# Tuning a minibinder against a TetR-type protein

The binder covers a largely helical surface of its target, an HTH tetR-type domain-containing protein. Aromatic and aliphatic side chains line this surface, and several tyrosines offer both rings for packing and hydroxyls for hydrogen bonding. The binder has 64 residues, arranged as two helices joined by a loop.

Target sequence: MDEAFLTLLAKKDFEYITVKEICEVAGVNRSTFYLHYETMSDLLSESISRINEQFLAYMEKDSDAFSAKLRNCPRDELYLITPDYLTPYLSYIKNNKRLFRTATENAAVLGMDKSYDRMFRHVFTPILDRYGVLQQDRPYIMAFYIRGLMAIISEWLKNDCTDSITYVTGVIQQCVKMPQSETMNAV

Starting binder: MTIKEQLEEIRMFKKQGEKNLEQAAEQGLRNPGSPLPDPLAALFFNFIMIELSDEVEKQLKEME

Predicted structure:
């Protein structure tokens, strides 16, 4: 079923893929699908895990060489949250700010819906496991990052996106990185 | 720009979010760390972008 799903995902968006289509491509009936999955989101989570495993197979399996390269980089240079990373997203949001303002105001959609909570766990759980995030910590960490990042974007939209993308990127970086040694130096 | 064109744009926005989520996940698998590393922040950011794109798409469909 994962192969059928990935084949369809190459042709059309996830939202337009039906259980019927997956079963037709996979050569199984719908009862076989529901034996393994409750929803399409369950299948998505499994497919993302398999993509991750396949991508690791293409990358160097000997982590020592790759880890040595990372150890030689200063920590401040290993940030993913950069202006180049965020600008495509923030530019699109600013250009469509009425739609995004309404979207940010709908708390039920923002990963707090029970159906999205299940999908989120299946998508993020392998990664959280890899990072050694303790099971008991996950609800707090997820709530902090999801709601905190959302609040920054919502505040920018509330103020009509008047502040520049560079400025908002800096605020996001400051809030998510909060390096303990640099912050503690303010004492 | 037409609503159909906006739907195509928000779907591309979502696909970029999905691609970047995979990249952040891979960086996370390569960077074993204690809680709250920068790759985890990127994972959550891309998740929020995907969620927002779904809500925007819903709004556009209601206008269609």
């Amino acid at each position: 079923m994962d192969e059928a799903f990935l084949t369809l995902l190459a042709k059309k968006d996830f939202e337009y893929i039906t259980v019927k289509e997956i079963c037709e491509v996979a050569g199984v009936n719908r009862s076989t699908f529901y034996l393994h999955y409750e929803t399409m989101s369950d299948l998505l989570s499994e497919s993302i895990s398999r993509i991750n495993e396949q991508f690791l197979a293409y990358m160097e399996k000997d982590s020592d060489a790759f880890s040595a390269k990372l150890r030689n980089c200063p920590r401040d240079e290993l940030y993913l949250i950069t202006p180049d990373y965020l600008t495509p997203y923030l530019s699109y949001i600013k250009n469509n700010k009425r739609l995004f303002r309404t979207a940010t105001e709908n708390a039920a959609v923002l990963g707090m819906d029970k159906s999205y909570d299940r999908m989120f766990r299946h998508v993020f759980t392998p990664i959280l496991d890899r990072y050694g995030v303790l099971q008991q910590d996950r609800p707090y960490i997820m709530a902090f990052y999801i709601r905190g990042l959302m609040a920054i974007i919502s505040e920018w939209l509330k103020n009509d996106c008047t502040d520049s993308i560079t400025y908002v990127t800096g605020v996001i970086q400051q809030c998510v990185k909060m390096p303990q040694s640099e912050t503690m130096n303010a004492v | 720009m037409t609503i159909k064109e906006q739907l195509e744009e928000i779907r591309m926005f979502k696909k970029q979010g999905e691609k970047n989520l995979e990249q952040a996940a891979e960086q996370g698998l390569r960077n074993p760390g204690s809680p709250l590393p920068d790759p985890l922040a990127a994972l959550f950011f891309n998740f929020i972008m995907i969620e927002l794109s779904d809500e925007v798409e819903k709004q556009l469909k209601e206008m269609e």

All structures and binding outcomes described here are computed rather than measured. Each variant is built from the best design so far and compared with it, and every substitution is in the binder.

## The aromatic surfaces facing the helices

Gln16→Phe is predicted to stabilize the complex. In the first helix, Gln16 makes a backbone hydrogen bond to target Tyr89, whereas the phenylalanine rests against target Phe55, Pro88 and Tyr89. The binder shifts, and its Asp54 loses a hydrogen bond to target Tyr116, but packing among these rings plausibly outweighs the loss. Phe16 is carried forward.

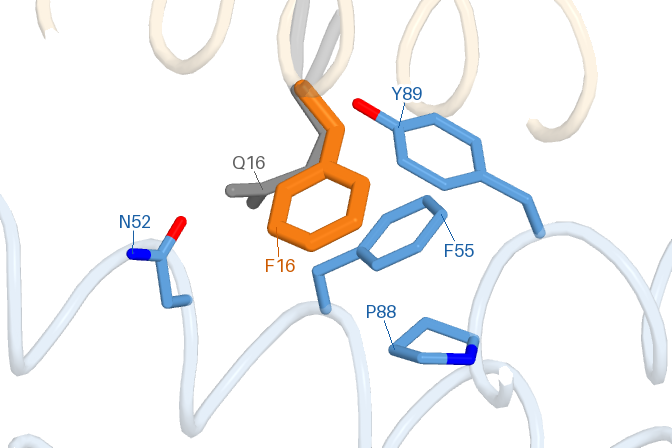
Gln16→Phe beside target Asn52, Phe55, Pro88 and Tyr89, with the old binder laid onto the new pose (old side chain gray, new orange, target blue). Each close-up shows one of several predicted models, with close polar atoms joined by dashes; the discussion ignores those that don't recur across predictions.

Phe44→Ser is expected to enhance affinity greatly. From the second helix, Phe44 contacts target Phe124, Met142, Tyr145 and Ile146, of which serine keeps only Tyr145. However, binder Leu40 now settles against target Phe124, Met142 and Tyr145. The bulky ring may have been excluding a neighbor better suited to this hydrophobic patch. Ser44 is kept.

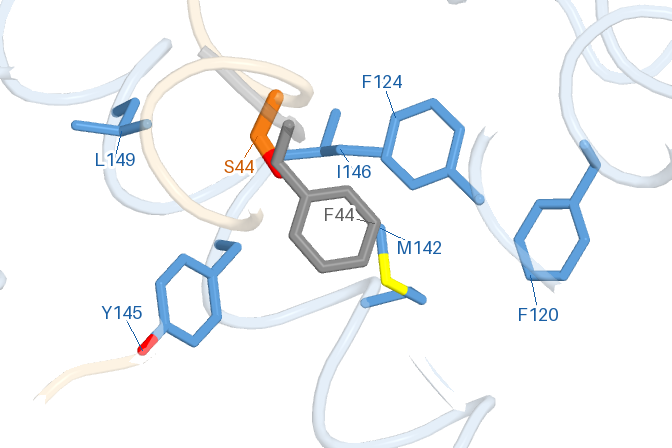
Phe44→Ser among target Phe120, Phe124, Met142, Tyr145, Ile146 and Leu149.

## The amino-terminal end and the hydrophobic face

Glu5→His leaves predicted binding about the same. Neither side chain has a lasting contact with the target, which probably explains why removing the negative charge matters so little. Glu5 stays.

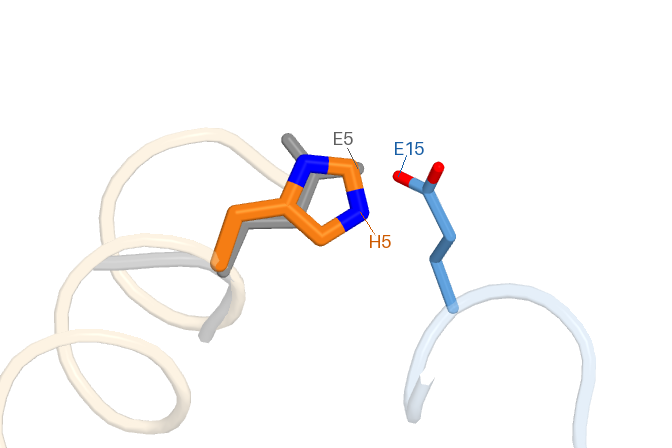
Glu5→His near target Glu15, with the old binder laid onto the new pose.

Met1→Val with Ile48→Gly is expected to hurt. Position 1 has no settled target contact in either form. Ile48 nestles against target Ile146, Leu149 and Met150, while glycine only grazes Met150, and binder Gln59 also loses its hold on target Leu99. Glycine removes packing surface and tends to weaken helices, making it the likelier cause, though it is not tested alone. Neither substitution is kept.

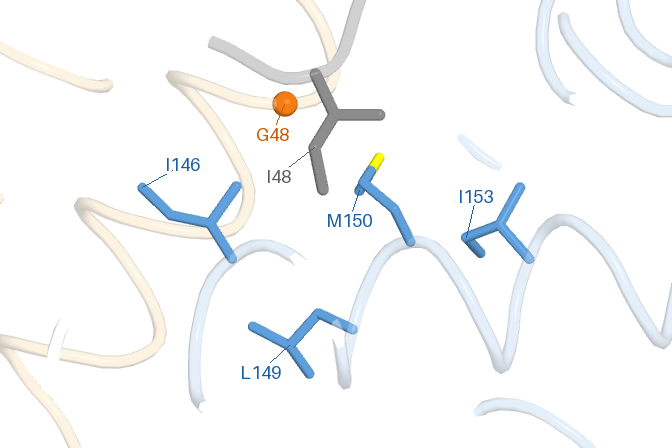
Ile48→Gly beside target Ile146, Leu149, Met150 and Ile153.

With Phe13→Asn and Leu40→Met, predicted binding is far weaker. Beforehand, Phe13 lies against target Tyr89, Tyr92 and Phe100, and Leu40 against target Phe124, Leu128, Met142 and Tyr145. The variant cannot be placed reliably, so its contacts are unknown. A small polar amide seems a poor replacement for a ring among aromatics, but the methionine may contribute too. Both are dropped.

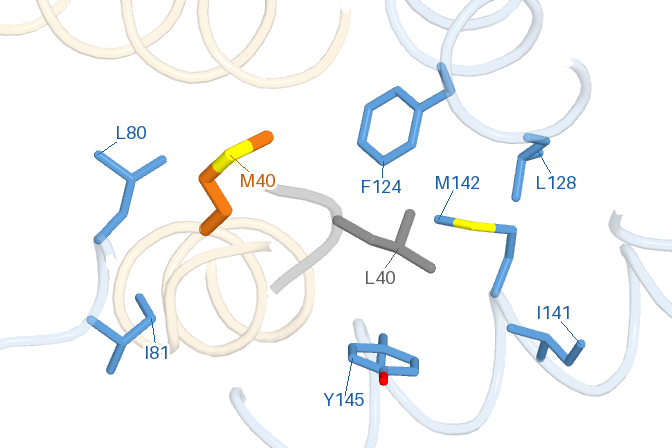
Leu40→Met laid onto the earlier pose, near target Phe124, Leu128, Met142 and Tyr145.

Glu5→Asp is expected to neither help nor hurt. The shorter acid, like the longer one, finds no steady partner on the target, again suggesting that this position lies outside the working interface. The design retains Glu5.

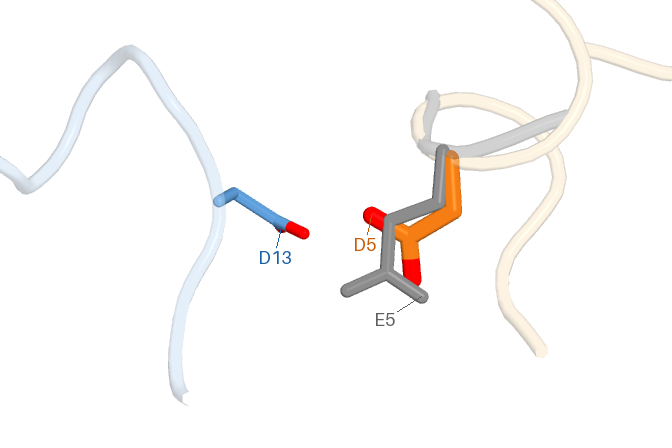
Glu5→Asp near target Asp13, with the old binder laid onto the new pose.

## The target's tyrosines and nearby loop

Ala25→Ile together with Asn46→His is predicted to destabilize the complex severely. Either residue at position 25 only brushes target Val123 and Ile127. His46 preserves the asparagine's hydrogen bonds to target Tyr85 and Tyr89 and adds packing against both and against Leu80. Yet the pose shifts, and binder Phe47 loses target Phe124. Added bulk may displace the binder, although neither substitution can be singled out. The pair is discarded.

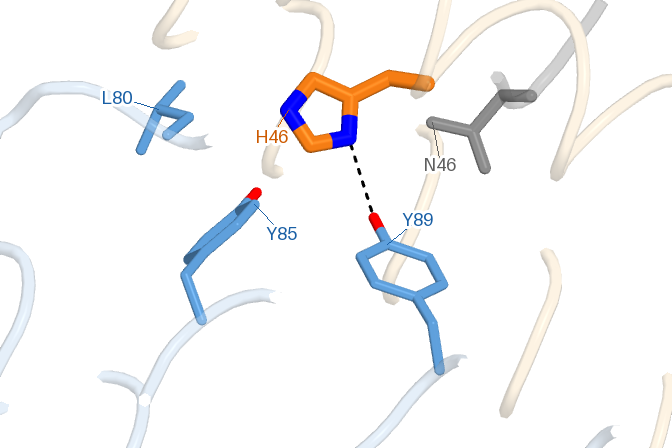
Asn46→His beside target Leu80, Tyr85 and Tyr89.

Ser34→Asp is expected to reduce affinity sharply. This serine in the binder's loop lightly contacts target Arg75, Leu78 and Tyr131. Aspartate holds no steady contact, even with the arginine, and the binder shifts. One possible reason is that a carboxylate is costly to shield from water beside nonpolar groups. The substitution is not adopted.

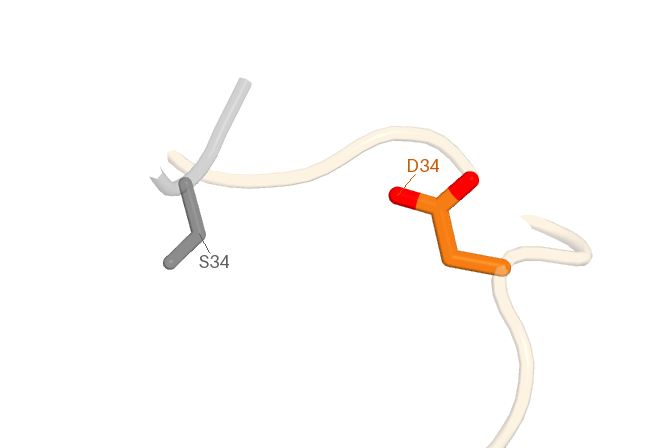
Ser34→Asp, with the old binder laid onto the new pose and no target residue close enough to draw.

Asn46→Tyr makes little difference to predicted binding. Hydrogen bonds to target Tyr85 and Tyr89 give way to packing against Tyr89. Meanwhile, binder Phe45 gains target Leu90, and binder Phe16 loses target Tyr89. The gains and losses appear to cancel, so those hydrogen bonds look replaceable. Asn46 remains.

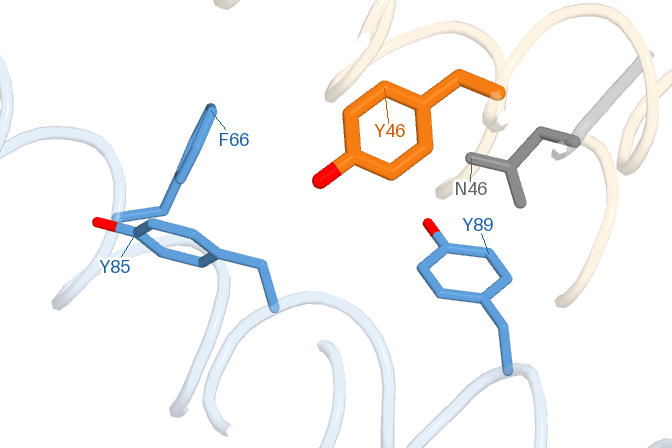
Asn46→Tyr beside target Phe66, Tyr85 and Tyr89.

The Ala24→Ser variant is inferior by the score. Alanine sits at the edge of contact with target Leu80 and Tyr85, and serine forms a hydrogen bond to Tyr85. The contacts alone do not explain the decline, though the bond may fail to repay serine's lower helix propensity and lost interactions with water. Ala24 stays.

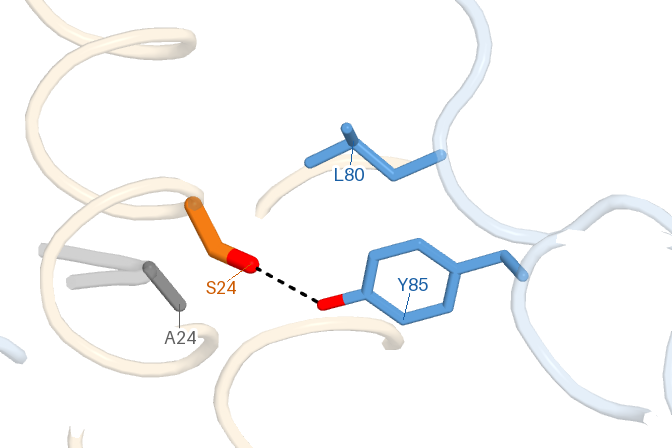
Ala24→Ser beside target Leu80 and Tyr85.

Glu9→Thr is expected to hurt substantially. Glu9 lies along target Tyr92, while the variant has no trustworthy pose to inspect. Threonine is shorter and branches near the backbone, so it might both miss the ring and strain the first helix. Glu9 is retained.

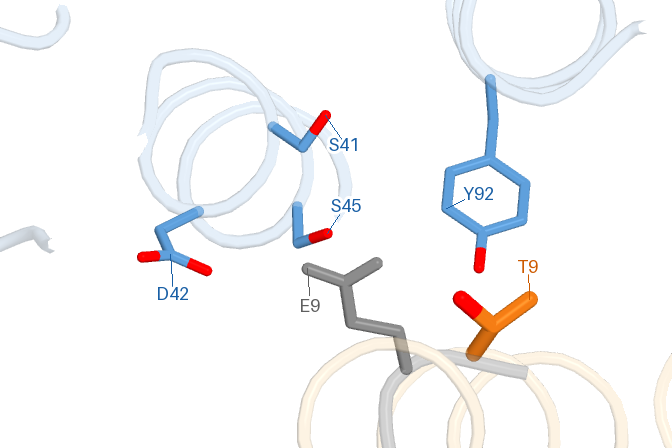
Glu9→Thr laid onto the earlier pose, near target Ser41, Asp42, Ser45 and Tyr92.

Combining Phe13→Tyr with Phe45→Val makes predicted binding much weaker. Tyr13 keeps target Tyr92 and gains Phe55, but gives up Tyr89 and Phe100. Val45 still meets target Leu86 and Tyr89 but no longer reaches Ile153. Binder Asp38 also loses its hydrogen bond to the backbone of target Leu80. The added hydroxyl, the smaller side chain or both could loosen the fit, and neither substitution goes forward.

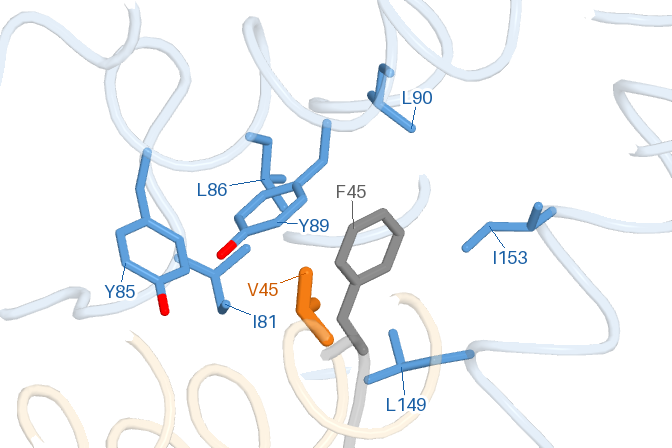
Phe45→Val among target Leu86, Tyr89, Ile153 and their neighbors.

Ala42→Leu with Leu43→Ile leaves expected affinity roughly unchanged. Position 42 extends its reach from target Leu80 to include Tyr79, Ile81 and Tyr85, while position 43 keeps target Val123, Phe124 and Ile127. The pose shifts and the first helix gains contacts, but binder Asp38 loses hydrogen bonds to the backbone of target Leu80 and Ile81. The exchange seems even, and the pair is set aside.

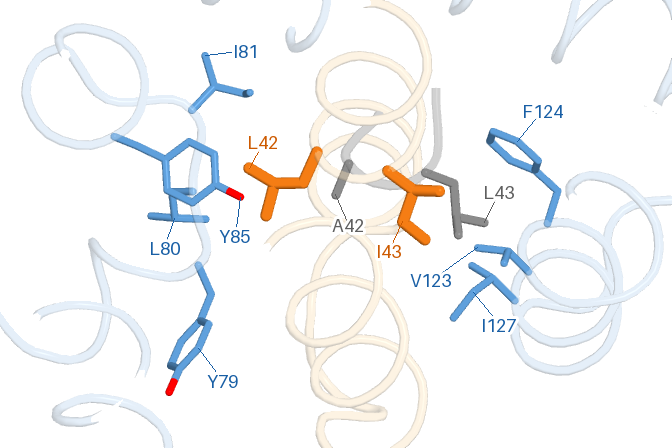
Ala42→Leu and Leu43→Ile with target Tyr79, Leu80, Ile81, Tyr85, Val123, Phe124 and Ile127.

Gly17→Ala with Ser34→Leu gives stronger predicted binding. Ala17 rests against target Tyr89, which glycine hardly reaches. Leu34 replaces serine's glancing contacts with packing against target Leu70, Tyr79 and Leu80, plus a backbone hydrogen bond to Tyr131. Nearby, binder Asp38 gains a hydrogen bond to the backbone of target Tyr79. Alanine may steady the helix while leucine anchors the loop in a nonpolar patch, but their contributions cannot be separated. Both are carried forward.

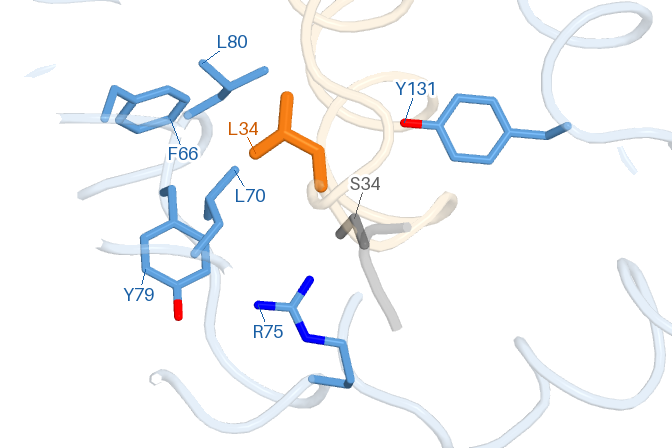
Ser34→Leu among target Phe66, Leu70, Arg75, Tyr79, Leu80 and Tyr131, with the old binder laid onto the new pose.

## Packing along the middle of the helices

Phe45→Leu is about level by the score. Leucine retains target Leu86 and Tyr89 and trades Ile153 for Tyr85, while binder Asn46 adds packing against target Tyr89. A sizeable aliphatic side chain can apparently stand in for the ring here. The design keeps Phe45.

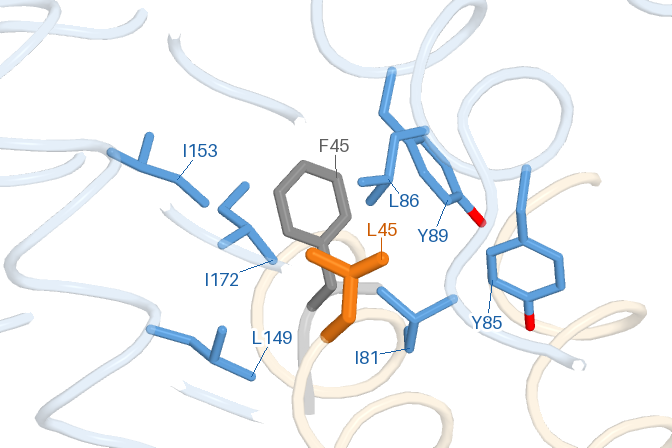
Phe45→Leu among target Tyr85, Leu86, Tyr89, Ile153 and their neighbors.

Phe16→Gln plus Ile48→Asp is predicted to destabilize the complex greatly. In the best design so far, Phe16 contacts target Tyr89, and Ile48 contacts target Ile146, Leu149 and Met150. No reliable pose emerges for the variant. It reverses an earlier favorable substitution and puts a charge where a hydrophobic patch would have to bury it, so both changes may contribute. Neither is kept.

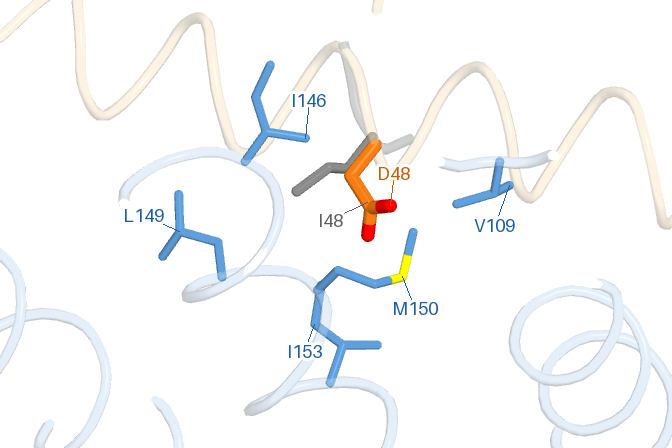
Ile48→Asp laid onto the earlier pose, near target Val109, Ile146, Leu149, Met150 and Ile153.

Leu21→Val with Ala42→Leu is expected to reduce affinity. Valine keeps target Val123 but loses Met119, while Leu42 adds target Tyr85 to its Leu80 and Ile81 contacts. Binder Gln27 and Leu34 lose target Leu80 and Tyr79, respectively. Since Leu42 appeared earlier in a neutral pair, the shorter valine is a suspect, but Leu42 might also fit less well now that Leu34 is present. Both substitutions are left out.

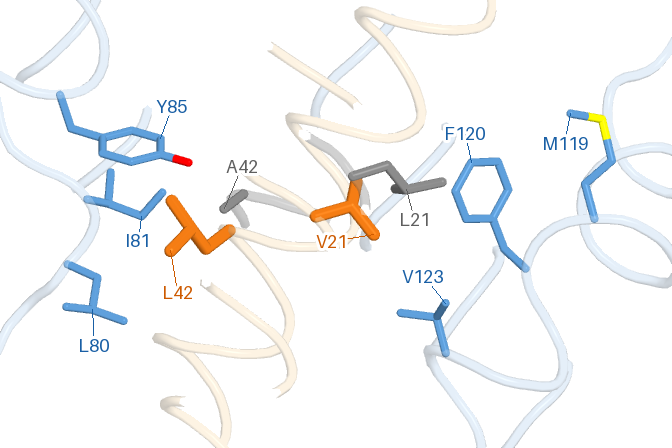
Ala42→Leu and Leu21→Val with target Leu80, Ile81, Tyr85, Met119, Phe120 and Val123.

## The whole interface

The best design overall carries Gln16→Phe, Gly17→Ala, Ser34→Leu and Phe44→Ser. Its predicted binding is far stronger than that of the starting binder, and its interface is modelled with confidence.

Final binder: MTIKEQLEEIRMFKKFAEKNLEQAAEQGLRNPGLPLPDPLAALSFNFIMIELSDEVEKQLKEME

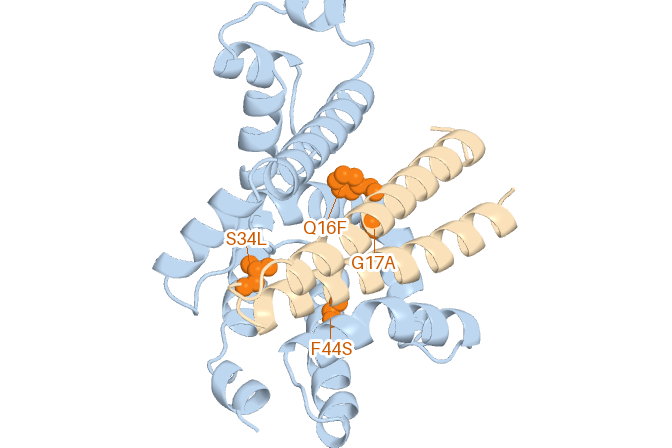
The final complex, with the target pale blue, the binder pale orange and side chains that differ from the start as orange spheres.

Along the binder's first helix, the predictions favor covering target Tyr89, Tyr92 and Phe100 with phenylalanines at positions 13 and 16, supported by Glu9. They also favor Ala17 and a hydrophobic Leu34 as a pair, with the leucine facing target Leu70, Tyr79 and Leu80.

In the second helix, they favor a small residue at 44, leaving room for Leu40 against target Phe124, Met142 and Tyr145. Position 45 accepts phenylalanine or leucine, Ile48 covers target Ile146, Leu149 and Met150, and Asp38 hydrogen bonds to the backbone of the target's loop.

The predictions argue against aspartate at 34, threonine at 9, serine at 24 and phenylalanine at 44. Paired substitutions also cast doubt on glycine or aspartate at 48 and on polar groups at 13. Overall, they favor nonpolar side chains sized to fit this surface without displacing their neighbors' contacts.